# Designing a minibinder for a plasmid stabilization protein

The target is a plasmid stabilization protein from Saprospirales, or possibly one domain of it.

Target sequence: MAGTYTVTVTPSAIADLQEALNYIAENQSLTSANSIQDEILNAIERLEKMPESHPPVRETHDVVGTKYRRIIAGNYRIIYQVDELRPEVFVIRILHVKRGPDFVRGALL

The site combines an exposed strand edge with a neighboring face of two helices. A 77-residue minibinder lays its first strand along that edge and its helix against that face.

Starting binder: MPKRFRLIDEDGAVVSAEIEDGRVEATVRRDETGEEKSLTFEVDRDGRMINAVVDDGNSSLDFEEDHLEILARLALR

Modelled complex:
């Protein structure tokens, strides 16, 4: 159990995931939606180890510093916080990489 | 080594799961009331839930379908 964080997915991140999967299923295929779901879940799972090794969200850094970090899975940014004391990772949002900075700030601030 | 995963539903209840070898042991708990329900299931090669066992716990809580889908996908891998 060395270096292991409990990963918690919040309601907003689950809603984001469902929105993304619905969009892909409607505009591409169910197979593509399942593939992206697997990529996102694999990325979330990896956060149990060394979650602080990934970059902060640049759009909020000037306001909250390194509070929010992110990893990429396909065309999606998985945005999370780390609580080193529990230790725990909270997955906050799962946003398409093309979302502009105002949208990202509104989702997190 | 079992994987641990937690989900929070829209009402604030916490789903805690341990996942190993295609088996999911999950508990949904509402701390405010102390209500709790447990579900253990296995996932076949097609991702279908099989051998499900519920501890009803005299609780009004339920597992949300999208949470069960996520847990099943995690167990499949």
């Amino acid at each position: 159990m060395a270096g292991t964080y409990t990963v918690t997915v919040t309601p907003s991140a689950i809603a984001d995931l469902q929105e993304a999967l619905n969009y892909i299923a409607e505009n591409q295929s169910l197979t593509s939606a399942n593939s992206i779901q697997d990529e996102i879940l694999n990325a979330i799972e990896r956060l149990e180890k060394m979650p602080e090794s990934h970059p902060p969200v640049r759009e909020t850094h000037d306001v909250v510093g390194t509070k929010y970090r992110r990893i990429i899975a396909g065309n999606y940014r998985i945005i999370y916080q780390v609580d080193e004391l529990r230790p725990e990772v909270f997955v906050i949002r799962i946003l398409h990489v093309k979302r502009g900075p105002d949208f990202v700030r509104g989702a997190l601030l | 080594m079992p994987k641990r995963f937690r989900l929070i539903d829209e009402d604030g209840a916490v789903v805690s799961a341990e996942i190993e070898d295609g088996r999911v042991e999950a508990t949904v708990r509402r701390d405010e009331t102390g209500e709790e329900k447990s579900l253990t299931f296995e996932v076949d090669r097609d991702g279908r839930m099989i051998n499900a066992v519920v501890d009803d716990g005299n609780s009004s809580l339920d597992f949300e379908e999208d949470h069960l889908e996520i847990l099943a996908r995690l167990a499949l891998r």

All structures and binding outcomes here are computed, not measured. Each candidate makes one or more swaps in the binder and is compared with the baseline, the best design so far.

## 1. K3E

Lys3, on the binder's first strand, forms a salt bridge with target Glu45. If the binder carried K3E, would predicted binding get stronger?

Result: No, it would weaken. No reliable pose emerges, but placing one acid beside another probably turns attraction into repulsion.

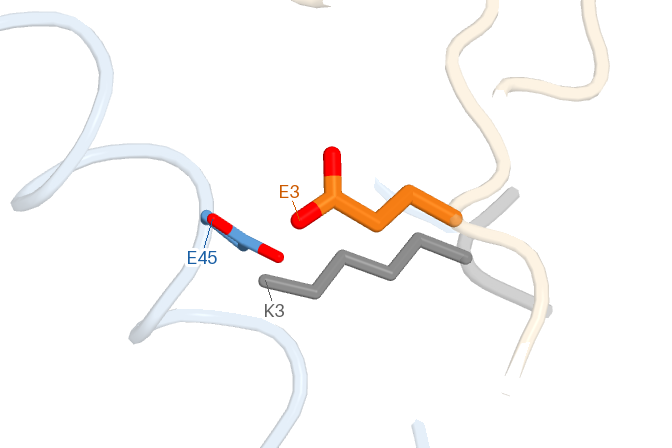
K3E beside target Glu45, with the old side chain gray, the new one orange and target residues blue. Throughout, dashed lines are the polar contacts of just the one model drawn; the description keeps to bonds found in a majority of the models.

## 2. R73S

Arg73, on the binder's helix, pairs with target Asp38. Does R73S leave predicted binding unchanged?

Result: No, it goes down. Serine only grazes target Gln37, Asp38 and Leu41. The lost salt bridge likely outweighs a new contact between binder Phe5 and target Glu45.

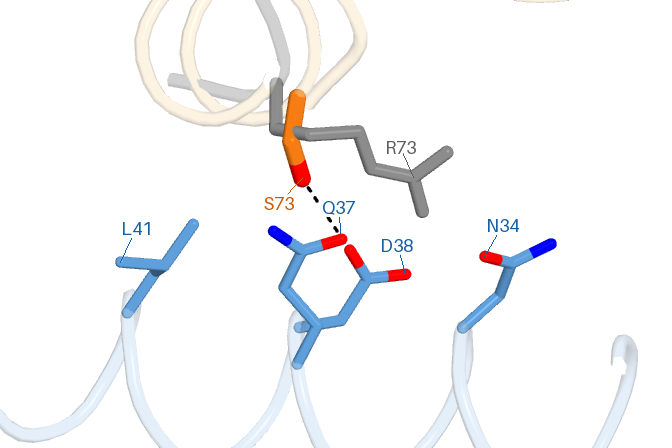
R73S with target Asn34, Gln37, Asp38 and Leu41.

## 3. R73E

This swap makes the same partner of target Asp38 acidic. What is R73E's predicted effect on binding?

Result: Decline. The pose is uncertain. Glutamate is longer than serine, but presumably carries the wrong charge for Asp38.

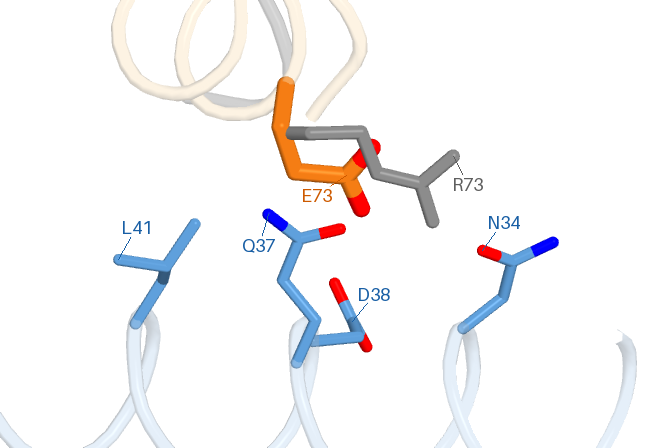
R73E with target Asn34, Gln37, Asp38 and Leu41.

## 4. K3E, R4F, F5M

Binder Lys3 pairs with target Glu45, Arg4 grazes target Met1, and Phe5 rests against target Val9 and Ile44. Is this candidate predicted to improve on the baseline?

Result: No, it is a large step backward, with no dependable pose. K3E is unfavorable alone, and the other swaps' shares cannot be separated.

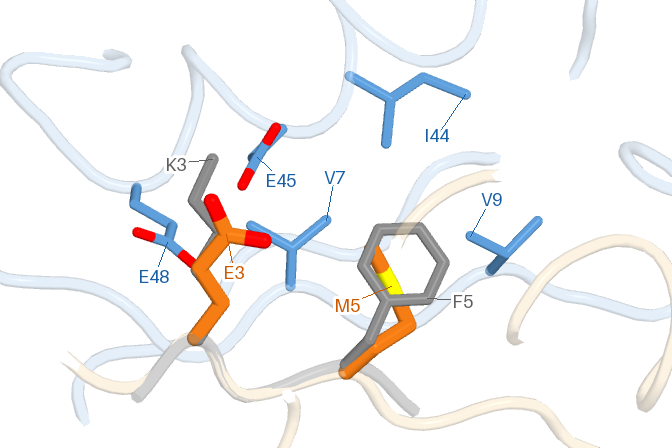
F5M and K3E with target Val7, Val9, Ile44, Glu45 and Glu48.

## 5. L7I

Binder Leu7 nestles against target Val9 and Ile14. Does L7I improve the fit in the model?

Result: No, predicted binding is about the same. Isoleucine keeps Ile14 but loses Val9, while binder Arg73 gains a hydrogen bond to target Asn34. A similar hydrophobic side chain seems tolerated.

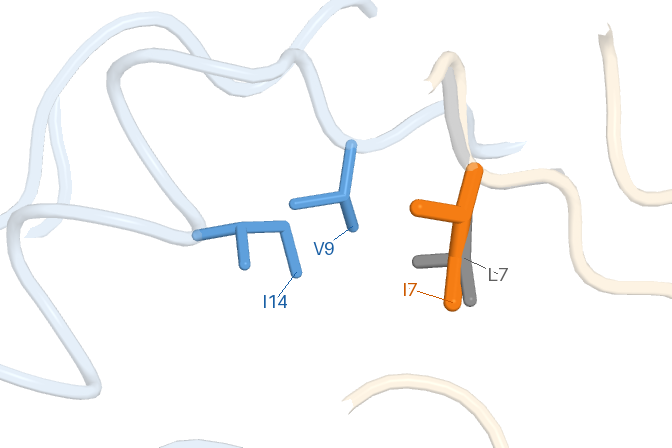
L7I with target Val9 and Ile14.

## 6. I70T

Ile70, on the binder's helix, lies against target Leu41. Would I70T strengthen predicted binding?

Result: No, it would weaken sharply, and the placement becomes unreliable. Smaller and more polar, threonine probably covers the hydrophobic leucine poorly.

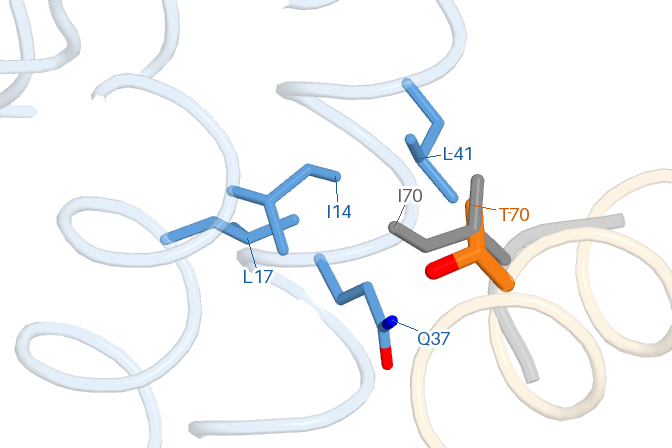
I70T with target Ile14, Leu17, Gln37 and Leu41.

## 7. R4Q, F5R, D66N

Binder Arg4 brushes target Met1, Phe5 meets target Val9 and Ile44, and Asp66 meets target Gln18. Do these swaps leave predicted binding unchanged?

Result: No, it falls steeply, without a trustworthy pose. Putting charged arginine into phenylalanine's hydrophobic setting is a plausible cause, though not an isolated one.

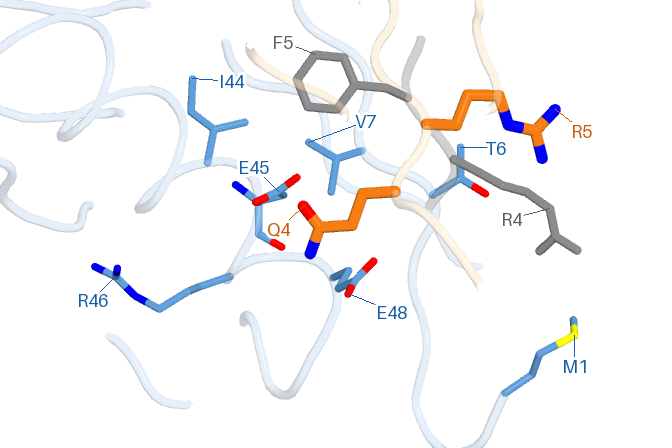
F5R and R4Q, laid onto the earlier design's pose, near target Met1, Val7, Ile44 and Glu45.

## 8. I8T

Binder Ile8 contacts target Thr8 and Pro11, and its backbone hydrogen-bonds to target Val9. What word describes I8T's predicted effect?

Result: Decline. The pose is unresolved. Threonine can make the same backbone bonds, so lost nonpolar surface is the likelier explanation.

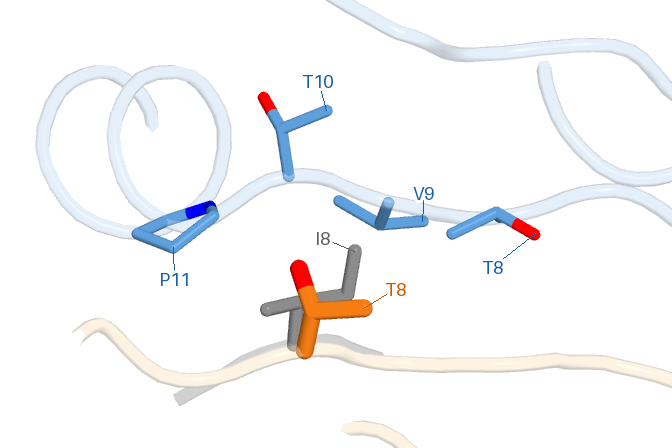
I8T with target Thr8, Val9, Thr10 and Pro11.

## 9. F5Y

This swap adds a hydroxyl to the binder ring that touches target Val9 and Ile44. Is F5Y predicted to beat the baseline?

Result: Yes, by a wide margin, and it becomes the baseline. Tyrosine lies against target Val7 instead. Binder Arg4 now touches target Thr6 and bonds to Val7 backbone to backbone, while binder Lys3 reaches target Glu48. Longer strand pairing may explain the gain, although binder Leu7 and His67 lose contact with target Ile14.

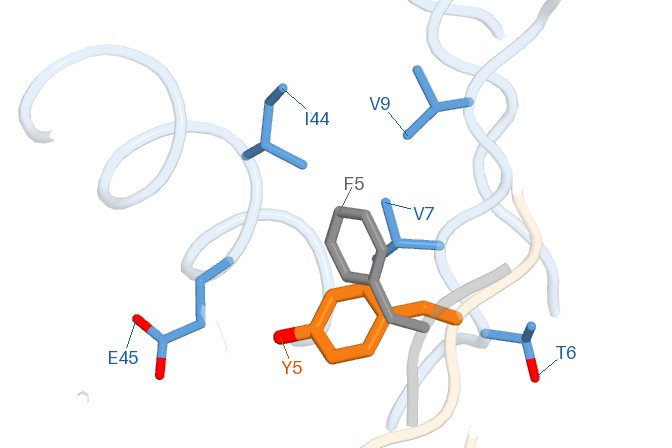
F5Y with target Thr6, Val7, Val9, Ile44 and Glu45.

## 10. D9M

Binder Asp9 only skims target Pro11. Does D9M improve the modelled fit?

Result: No, predicted binding holds level. Methionine is equally peripheral, which may be why it matters little, though binder His67 regains target Ile14.

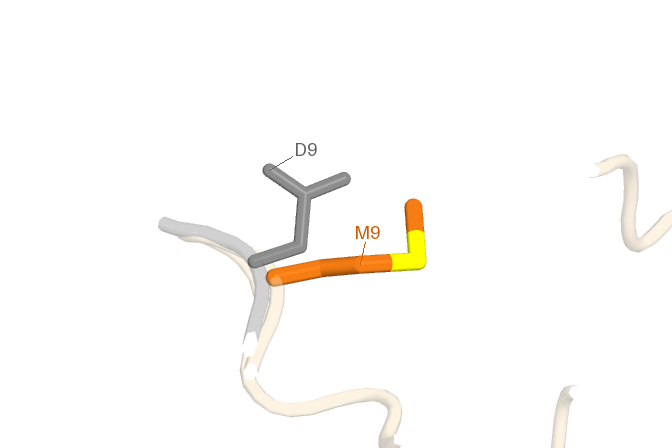
D9M, with no target residue close enough to draw.

## 11. D66F

In this baseline, Asp66 on the binder's helix lightly touches target Ile14 and Gln18. Would D66F make predicted binding stronger?

Result: No, much weaker. With no credible pose, there are no contacts to explain why the ring fares badly in this sequence.

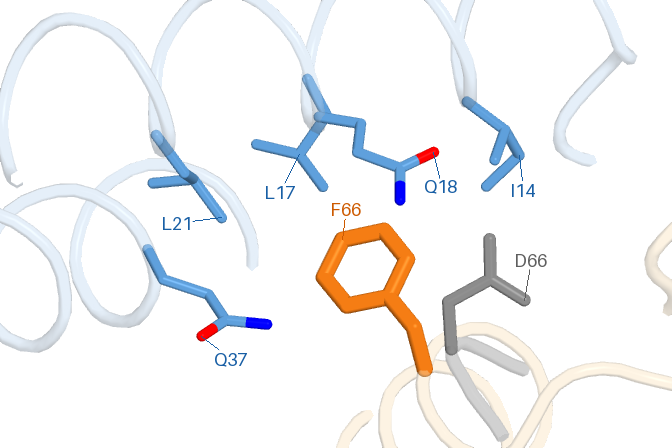
D66F with target Ile14, Leu17, Gln18 and Leu21.

## 12. R6N, I8Y, L74A

Binder Arg6 contacts target Thr6 and Thr8, bonds to the strand's backbone, and pairs with target Glu88 near the like-charged Arg86. Binder Ile8 meets target Thr8 and Pro11, and Leu74 meets target Leu41. Is predicted binding unchanged by these swaps?

Result: No, it drops heavily, and no pose is convincing. Alanine probably leaves Leu41 less covered, but any of the swaps could be responsible.

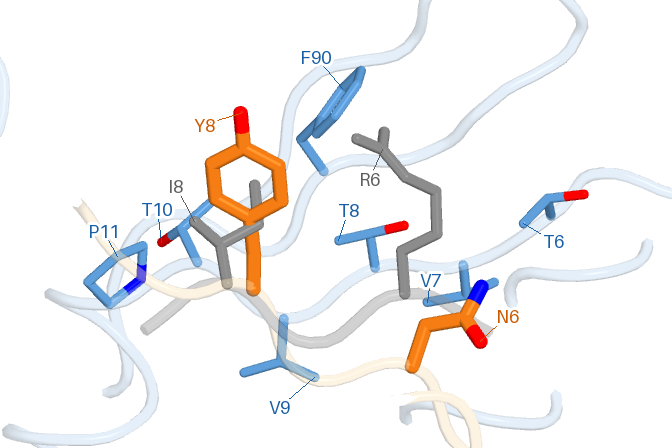
R6N and I8Y along the target strand, including Thr6, Thr8 and Pro11.

## 13. R6K

Binder Arg6, close to target Arg86 and Glu88, becomes another long cation. What is R6K's predicted effect?

Result: Negligible. Lysine keeps the contacts with target Thr6 and Thr8 and the backbone bonds to Val7 and Val9. It loses both the Glu88 attraction and the Arg86 repulsion, which may cancel.

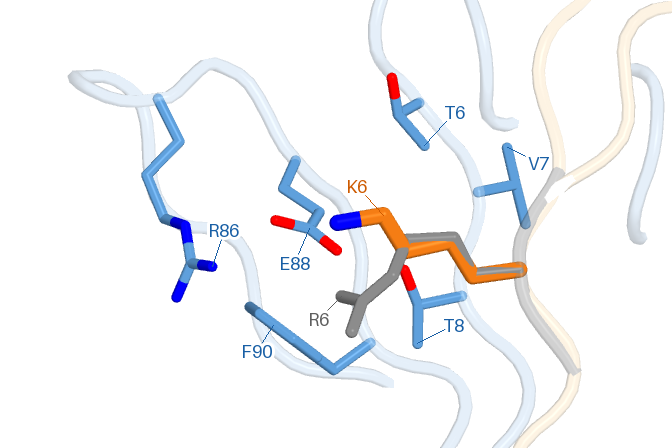
R6K with target Thr6, Thr8, Arg86 and Glu88.

## 14. R6K, D9M, E69D

Binder Arg6 lines the target strand, Asp9 skims target Pro11, and Glu69 on the helix grazes target Gln37. Is this combination a predicted improvement?

Result: Yes, and all three swaps enter the baseline. The shorter Asp69 hydrogen-bonds to Gln37, Lys6 keeps the strand contacts, and binder His67 regains target Ile14. R6K and D9M are each neutral alone, so E69D may be contributing, but the gain could require the combination.

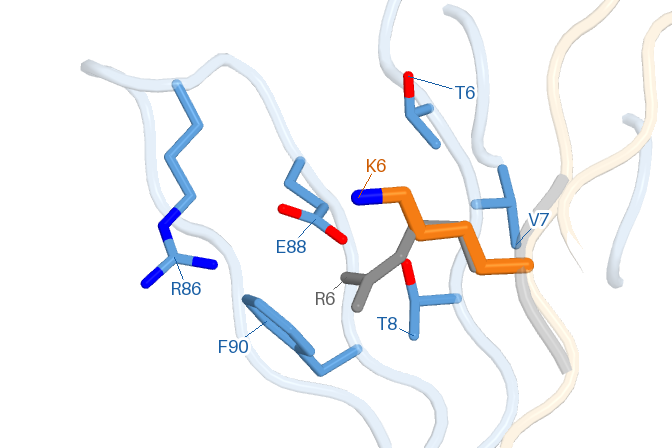
R6K with target Thr6, Thr8, Arg86 and Glu88.

## 15. I8L

Binder Ile8 sits against target Thr8 and Pro11. Does I8L improve complementarity in the model?

Result: No, predicted binding barely moves. Leucine keeps those contacts and adds target Thr10, while binder Glu10 reaches Pro11. Unlike threonine, it preserves the nonpolar bulk this position appears to need.

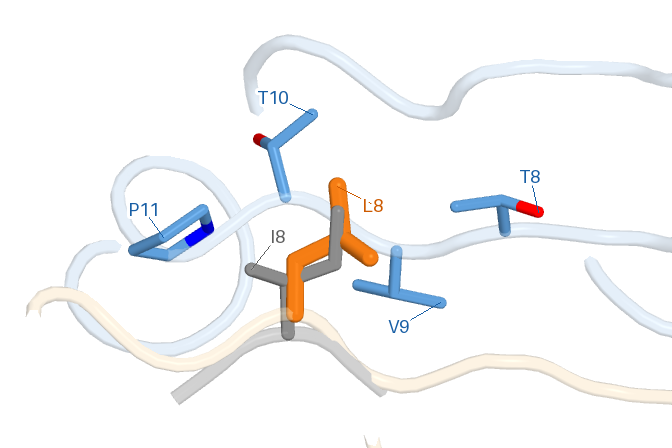
I8L with target Thr8, Val9, Thr10 and Pro11.

## 16. M9Q, D66F, D69T

Binder Met9 brushes target Pro11, Asp66 grazes target Ile14 and Gln18, and Asp69 hydrogen-bonds to target Gln37. Would these swaps strengthen predicted binding?

Result: No, it would weaken greatly. Gln9 stays peripheral, and Phe66 settles against target Ile14, Leu17, Gln18 and Leu21. However, Thr69 loses the Gln37 bond, and binder Arg73 loses its bonds to target Asn34 and Gln37. Disrupting this polar network may be the cost.

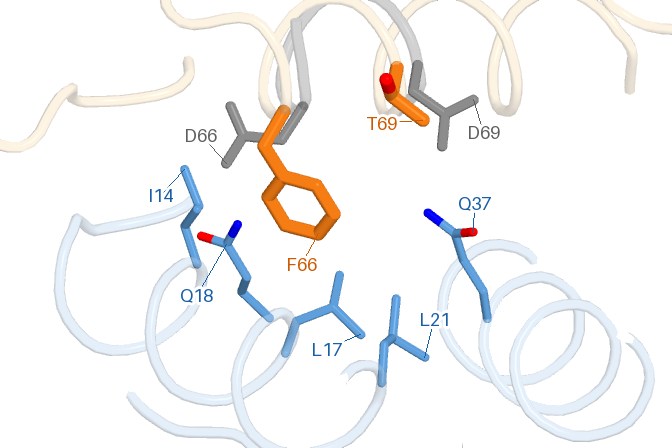
D66F and D69T with target Ile14, Leu17, Gln18, Leu21 and Gln37.

## 17. D66F

Binder Asp66, in light contact with target Ile14 and Gln18, is now swapped alone. Does D66F leave predicted binding unchanged?

Result: No, it goes up, and this becomes the baseline. The ring covers target Ile14, Leu17, Gln18 and Leu21, a largely hydrophobic patch. Candidate 16's loss therefore traces to M9Q, D69T or both. The same swap fares badly in candidate 11, so its benefit seems to depend on one or more of R6K, D9M and E69D, though the contacts do not show how.

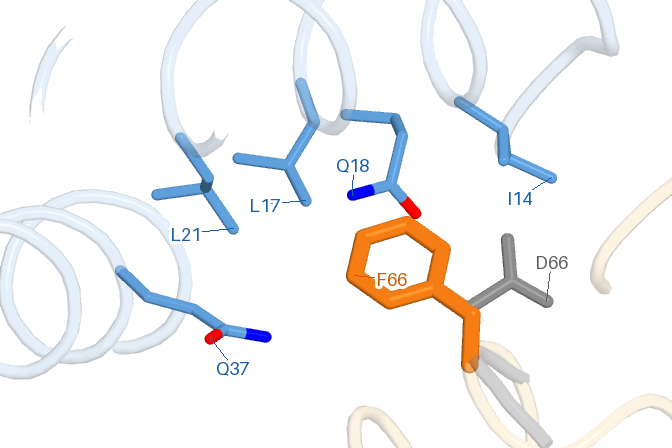
D66F with target Ile14, Leu17, Gln18 and Leu21.

## 18. K3Q

Binder Lys3 touches target Glu45 and Glu48, forming a salt bridge with Glu45. What word sums up K3Q's predicted effect?

Result: Negligible. Glutamine hydrogen-bonds to both acids, apparently replacing the salt bridge. Together with K3E, this suggests that a donor suffices but an acid does not.

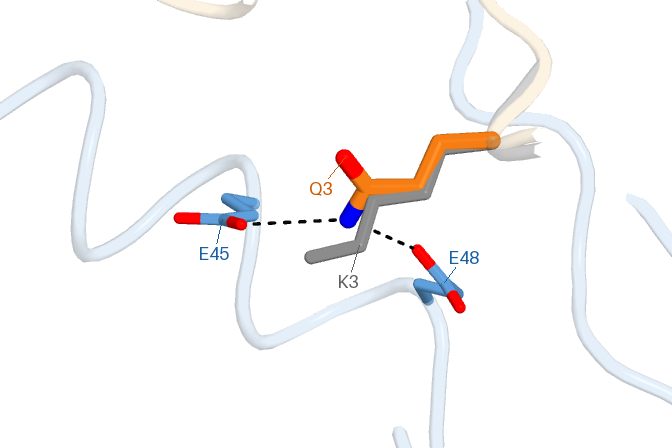
K3Q with target Glu45 and Glu48.

## 19. R73Y

Binder Arg73 hydrogen-bonds to target Asn34 and Gln37, touches Leu41 and pairs with Asp38. Is R73Y predicted to improve on the baseline?

Result: No, it is a major step backward. Tyrosine touches Leu41 and hydrogen-bonds to Asp38, but the salt bridge and the Asn34 and Gln37 bonds disappear, as does binder Asp69's bond to Gln37. Like serine and glutamate, it probably cannot match arginine's combination of reach, positive charge and donors.

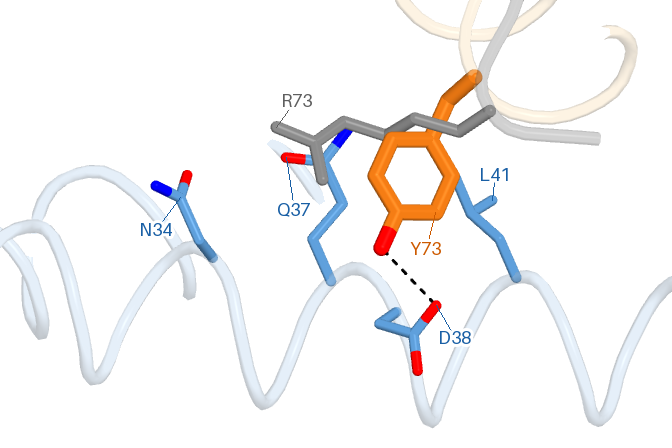
R73Y with target Asn34, Gln37, Asp38 and Leu41.

## What this target wants from a binder

The best design is candidate 17, carrying F5Y, R6K, D9M, D66F and E69D. Its modelled interface is confident, and it is predicted to bind far better than the start.

Final binder: MPKRYKLIMEDGAVVSAEIEDGRVEATVRRDETGEEKSLTFEVDRDGRMINAVVDDGNSSLDFEEFHLDILARLALR

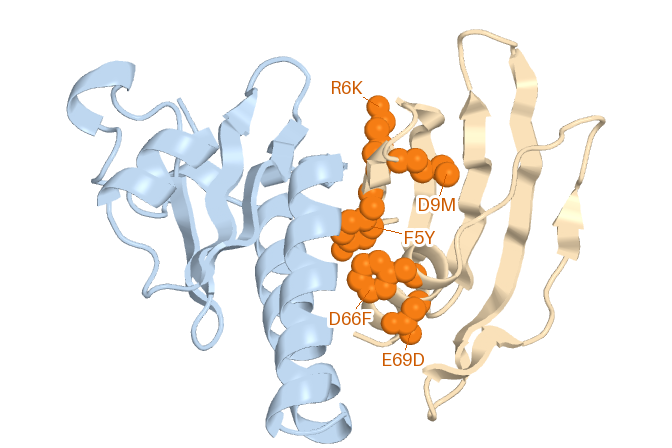
The final complex, with the target pale blue, the binder pale orange and changed side chains as orange spheres.

Along the strand, the predictions favor backbone pairing of binder positions 4, 6 and 8 with target Val7 and Val9. They favor tyrosine at 5, leucine or isoleucine at 7 and 8, and lysine or glutamine at 3, facing target Glu45 and Glu48. Position 6 accepts arginine or lysine, and the lysine reaches target Glu88 in the final model.

Along the helix, they favor hydrophobic cover for target Leu41, supplied by binder Ile70 and Leu74. Binder Arg73 engages target Asn34, Gln37 and Asp38, with Asp69 also bonding to Gln37. Phenylalanine at 66 suits the patch around target Leu17, but is favored only with Lys6, Met9 and Asp69 present among the backgrounds tried.

The predictions argue against an acid at binder position 3, threonine at 8 or 70, and giving up Arg73.